Client: The target is a YCII-related domain-containing protein from Bacillales.

Target sequence: MSGVTEFVYVIRPVRPGFLEEVLPEEMEAMGSHFQYLQDLLEKGQLLLAGPCLDRTFGLCVFKAGSEEEAREIMENDPAIKLGVMNGELHPYRASLFAGQK

Starting minibinder: PSLKRRIATVVYFANYLSGSAESVRFMERGLRMLREGYTLEEARELLREVYRFVKEVMENYELPEELAEKARRLLEDVRRELEAEQ

Consultant: All structures and outcomes here are computed rather than measured, with each effect drawn from comparing predicted interfaces.

Client: What does A8G do, in the binder's first helix?

Consultant: It is predicted to impair binding severely. Ala8 rests against the target's Val22 and Met27, and with glycine the binder cannot be placed reliably. Losing the methyl group probably costs both a snug fit and helix stability.

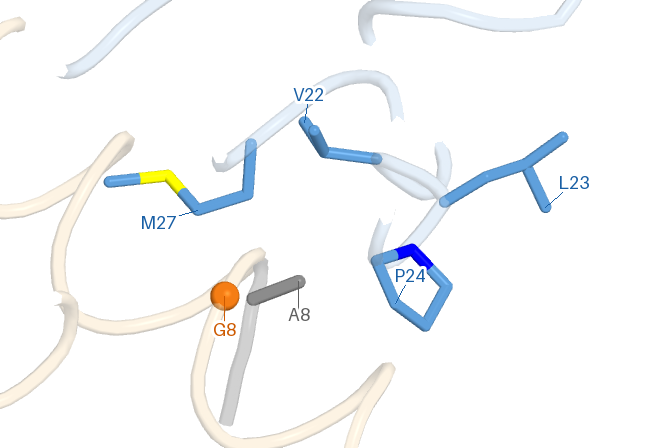
A8G, with the old side chain in gray, the new in orange, and target residues including Val22 and Met27 in blue. In every panel, a dashed line is a polar contact in that particular model; the discussion ignores those that don't recur across predictions.

Client: And R5T, in the same helix?

Consultant: This swap is predicted to improve binding, so the variant becomes the template, our basis for comparison. Arg5 lies against target Glu21 and Leu23 and forms a salt bridge with the glutamate, while Thr5 just touches Glu21. The contacts alone don't explain the gain.

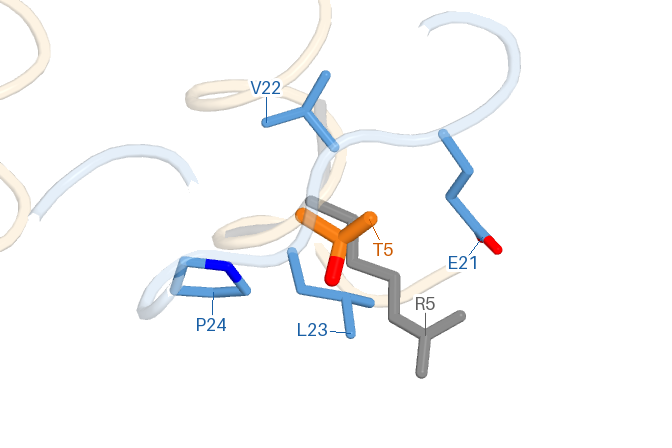
R5T beside target Glu21, Val22, Leu23 and Pro24.

Client: What about A8G with Thr5 in place?

Consultant: Again, predicted binding is greatly impaired. Gly8 only grazes target Val22 and Met27, where alanine sits closely, and a new contact between binder Tyr16 and target Arg55 doesn't compensate. Ala8 stays.

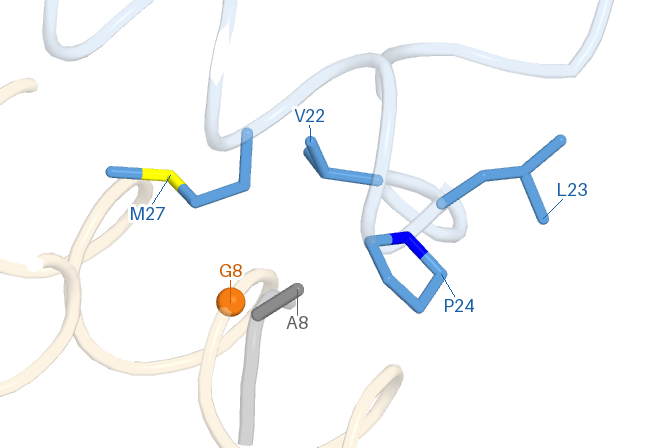
A8G near target Val22, Leu23, Pro24 and Met27.

Client: How does M27Y/E66D fare, in the second and fourth helices?

Consultant: The pair is predicted to improve binding, and both swaps enter the template. The binder's Met27 touches the target's Met27 and Phe34; Tyr27 lies against target Met27 and Gly31 and hydrogen-bonds to their backbone. Binder Glu66 only brushes target Asp54, whereas Asp66 forms a salt bridge with target Arg55. Binder Tyr12 and Leu34 lose contact with target Met27. Either new polar interaction could help, but their effects can't be separated.

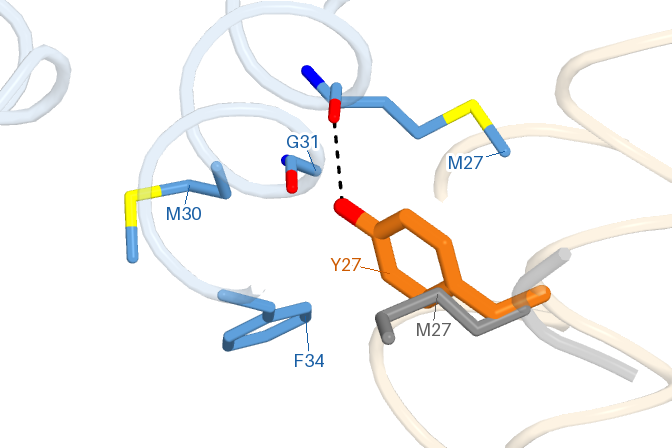
M27Y among target Met27, Met30, Gly31 and Phe34.

Client: And Y27H/L67A, in those same helices?

Consultant: Together they are predicted to impair binding sharply, so neither is kept. His27 still touches target Met27 but loses Gly31 and the backbone hydrogen bonds. Ala67 hardly reaches target Leu53, which leucine covers. Binder Tyr12, Phe13 and Tyr16 also let go of target Leu19, although contacts appear with target Glu20 and Arg55. Either smaller side chain may loosen the fit.

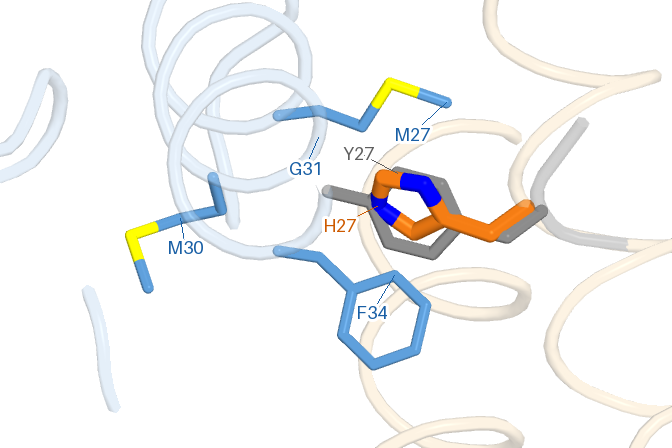
Y27H with target Met27, Met30, Gly31 and Phe34.

Client: What happens with Y16W/Y27F, across the first two helices?

Consultant: This variant is predicted to impair binding, and both tyrosines stay. The new rings keep their target neighbours, and Trp16 adds contact with target Arg55. However, hydrogen bonds to the target backbone vanish, at Cys52 and Arg55 for position 16 and at Met27 and Gly31 for position 27. That suggests the hydroxyls matter, though neither swap is isolated and other contacts shift, with binder Leu67 leaving target Leu53.

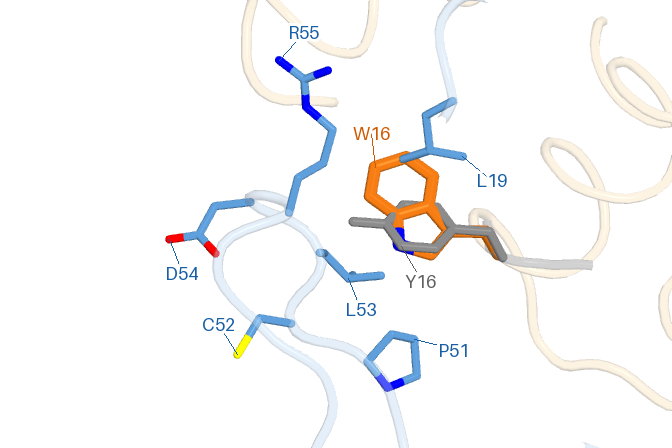
Y16W near target Leu19, Pro51, Cys52, Leu53 and Arg55.

Client: What does K70V do in the fourth helix?

Consultant: Binding is predicted to improve, and Val70 joins the template. Lys70 forms a salt bridge with target Glu20 but also lies against the positively charged target Arg55. Valine still touches Glu20, and relief of that repulsion may outweigh the lost bridge. Nearby, binder Leu67 gains contact with Arg55, while binder Tyr16 loses its hydrogen bond to that residue's backbone.

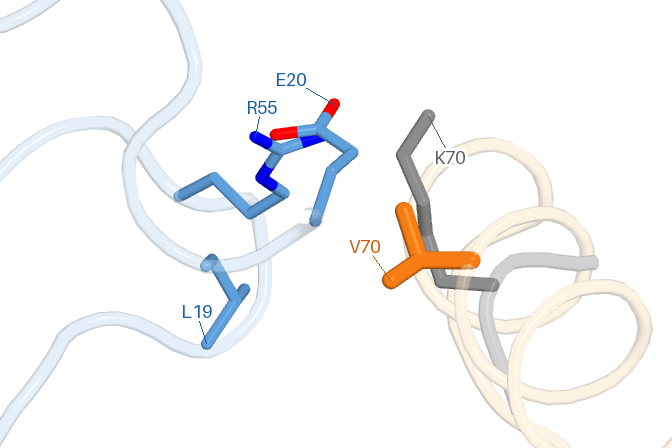
K70V beside target Leu19, Glu20 and Arg55.

Client: And N15D, back in the first helix?

Consultant: Predicted binding is essentially unchanged, so Asn15 stays. Both side chains merely skim target Phe34, which may be why the added charge matters little.

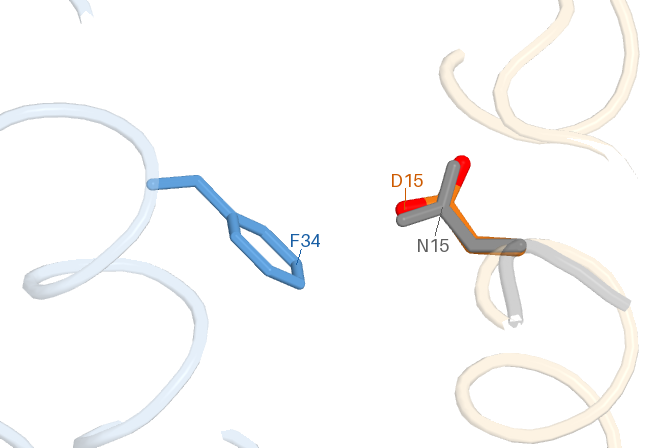
N15D next to target Phe34.

Client: How about Y12F, a turn earlier?

Consultant: It is predicted to impair binding heavily and is dropped. Tyr12 nestles among target Phe18, Leu19, Val22, Met30 and Phe34, while phenylalanine loses Leu19 and Phe34. Among other shifts, binder Tyr16 trades target Leu19 for Arg55, and binder Val70 leaves target Glu20. The hydroxyl may help seat the ring, although no hydrogen bond is evident for it.

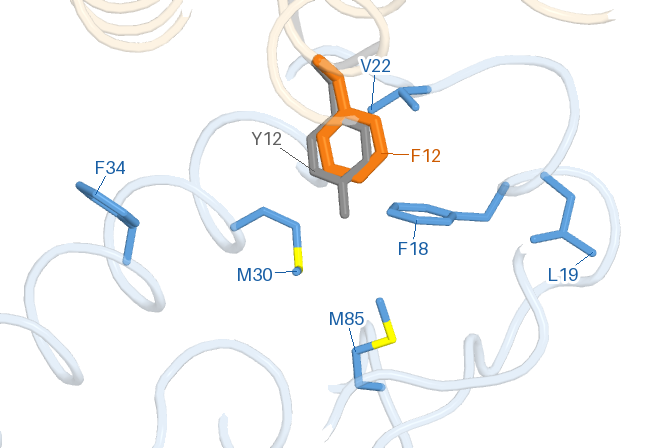
Y12F among target Phe18, Leu19, Val22, Met30, Phe34 and Met85.

Client: What about T9S, also in the first helix?

Consultant: The prediction is for little change, and the template keeps Thr9. Both residues hydrogen-bond to the backbone of target Val22, so the shared hydroxyl seems sufficient without threonine's methyl group.

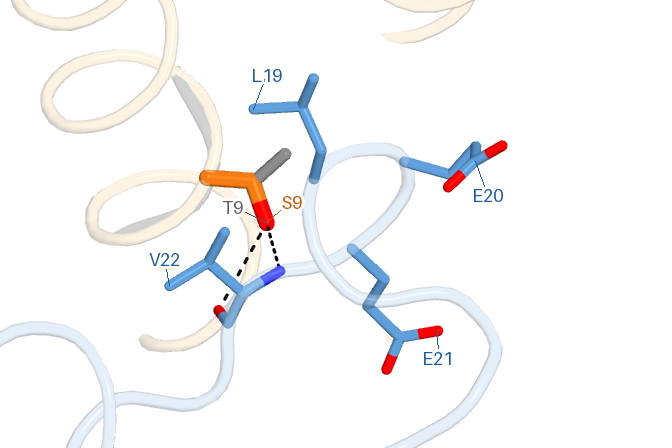
T9S alongside target Leu19, Glu20, Glu21 and Val22.

Client: And the same swap a turn earlier, T5S?

Consultant: Here it is predicted to impair binding greatly, so Thr5 stays. Serine keeps the contact with target Glu21 and adds hydrogen bonds to it and to the target's Val22 backbone. More contacts appear elsewhere, including a salt bridge from binder Asp66 to target Arg55. These gains leave the result unexplained: more contacts need not mean a better design.

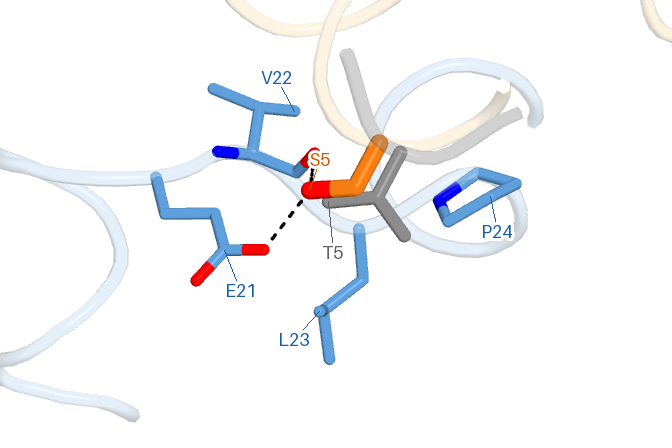
T5S near target Glu21, Val22, Leu23 and Pro24.

Client: What does P1N do at the binder's N-terminus?

Consultant: It leaves predicted binding about the same and isn't adopted. Pro1, in a loop, only brushes target Glu21, and asparagine finds no lasting partner.

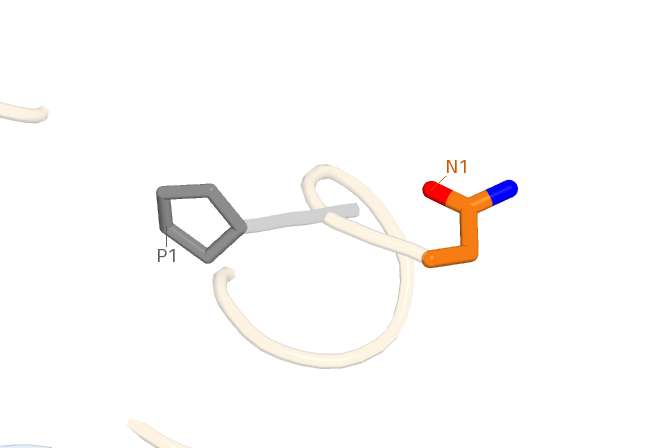
P1N, with the old binder laid onto the new pose and no target residue close enough to draw.

Client: How does N15F fare?

Consultant: Modelled binding holds level, and Asn15 remains. Phenylalanine settles against target Phe34, which asparagine scarcely reaches, and binder Thr9 picks up target Glu21. But binder Tyr27 loses its own contact with Phe34, so the changes may cancel.

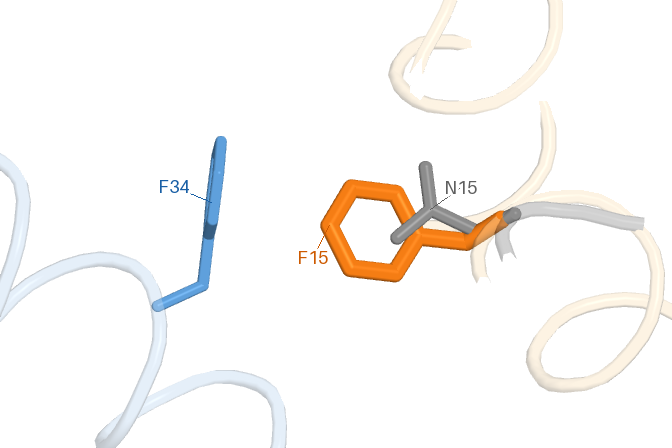
N15F beside target Phe34.

Client: And N15P?

Consultant: Proline is predicted to impair binding drastically and is discarded. Asn15 has only a glancing contact with target Phe34, yet this variant has no dependable bound arrangement. Since aspartate and phenylalanine are tolerated, the likely cause is the backbone: proline lacks the amide hydrogen a helix needs and could distort this one.

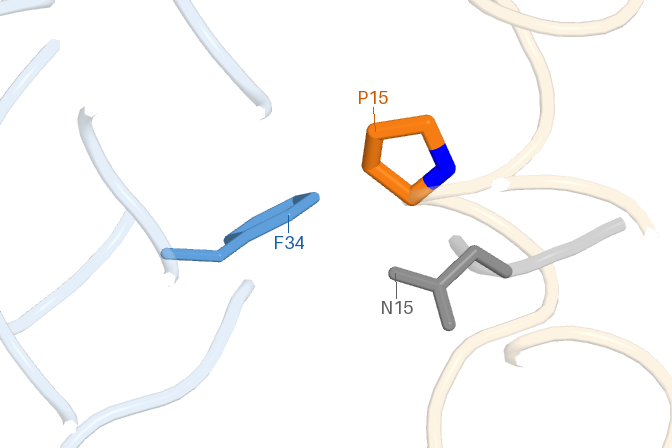
N15P near target Phe34, with the variant laid onto the earlier design's pose.

Client: What about R6K/F13L, both in the first helix?

Consultant: No real change in binding is predicted, so the template stands. Neither arginine nor lysine at position 6 engages the target consistently. Leu13 meets target Leu19 as Phe13 does, suggesting that either hydrophobic side chain serves. Binder Thr9 gains contact with target Glu21 and Val22, without evident benefit.

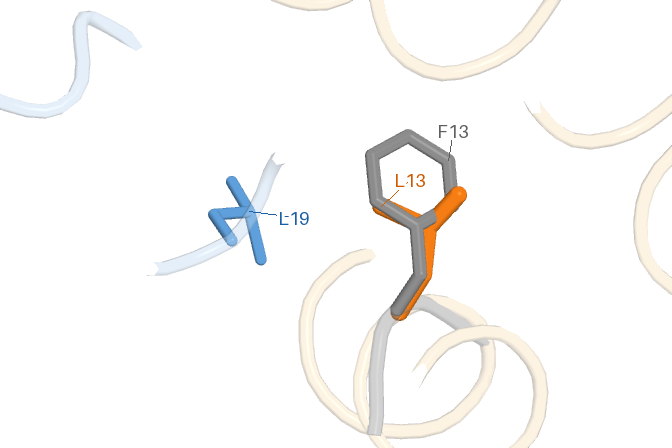
F13L next to target Leu19.

Client: And V11L, in that same helix?

Consultant: This swap is predicted to impair binding strongly. Both residues touch target Met27, but with leucine, binder Tyr27 loses its hydrogen bond to that residue's backbone, and binder Tyr12 and Tyr16 lose target Leu19. New contacts, such as binder Lys4 with target Pro24, don't make up for it. The longer side chain may nudge the surfaces out of register, and Val11 stays.

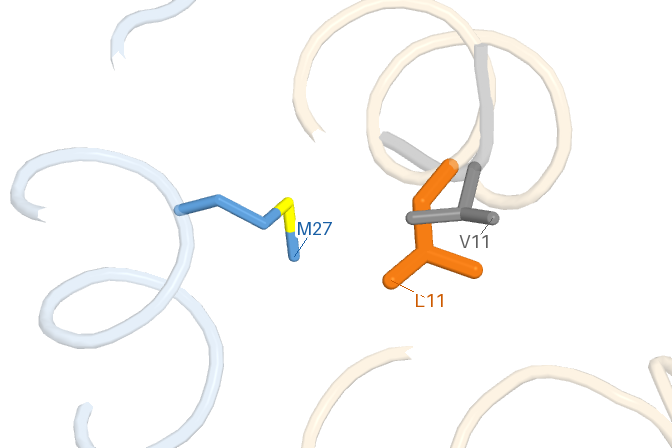
V11L beside target Met27.

Client: Which design comes out best overall?

Consultant: The template carrying R5T/M27Y/E66D/K70V. It is predicted to bind far better than the starting design, with a confidently modelled interface.

Final sequence: PSLKTRIATVVYFANYLSGSAESVRFYERGLRMLREGYTLEEARELLREVYRFVKEVMENYELPEDLAEVARRLLEDVRRELEAEQ

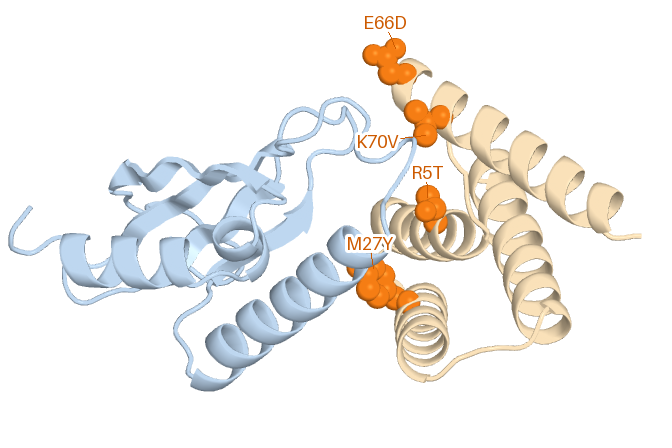
The whole final complex, with the target pale blue, the binder pale orange and side chains that differ from the start as orange spheres.

Client: So what does this target want from a binder?

Consultant: The predictions favor a closely fitted first helix, with compact Ala8 and Val11 against target Met27 and threonine at position 5 beside target Glu21. Binder Tyr12 fills the target's hydrophobic patch around Phe18, Val22 and Met30. Hydroxyl-bearing side chains reach the target backbone: Thr9 or Ser9 at Val22, Tyr16 at Cys52, and Tyr27 at Met27 and Gly31.

On the fourth helix, they favor uncharged valine over lysine at position 70, near target Arg55, along with Leu67 against target Leu53 and possibly Asp66. The evidence for binder positions 16, 27, 66 and 67 comes only from paired swaps.

Binder positions 1, 6, 13 and 15 appear to allow some variety. The changes to avoid are glycine at 8, proline at 15, serine at 5, leucine at 11 and phenylalanine at 12, and probably any loss of the tyrosines at 16 and 27.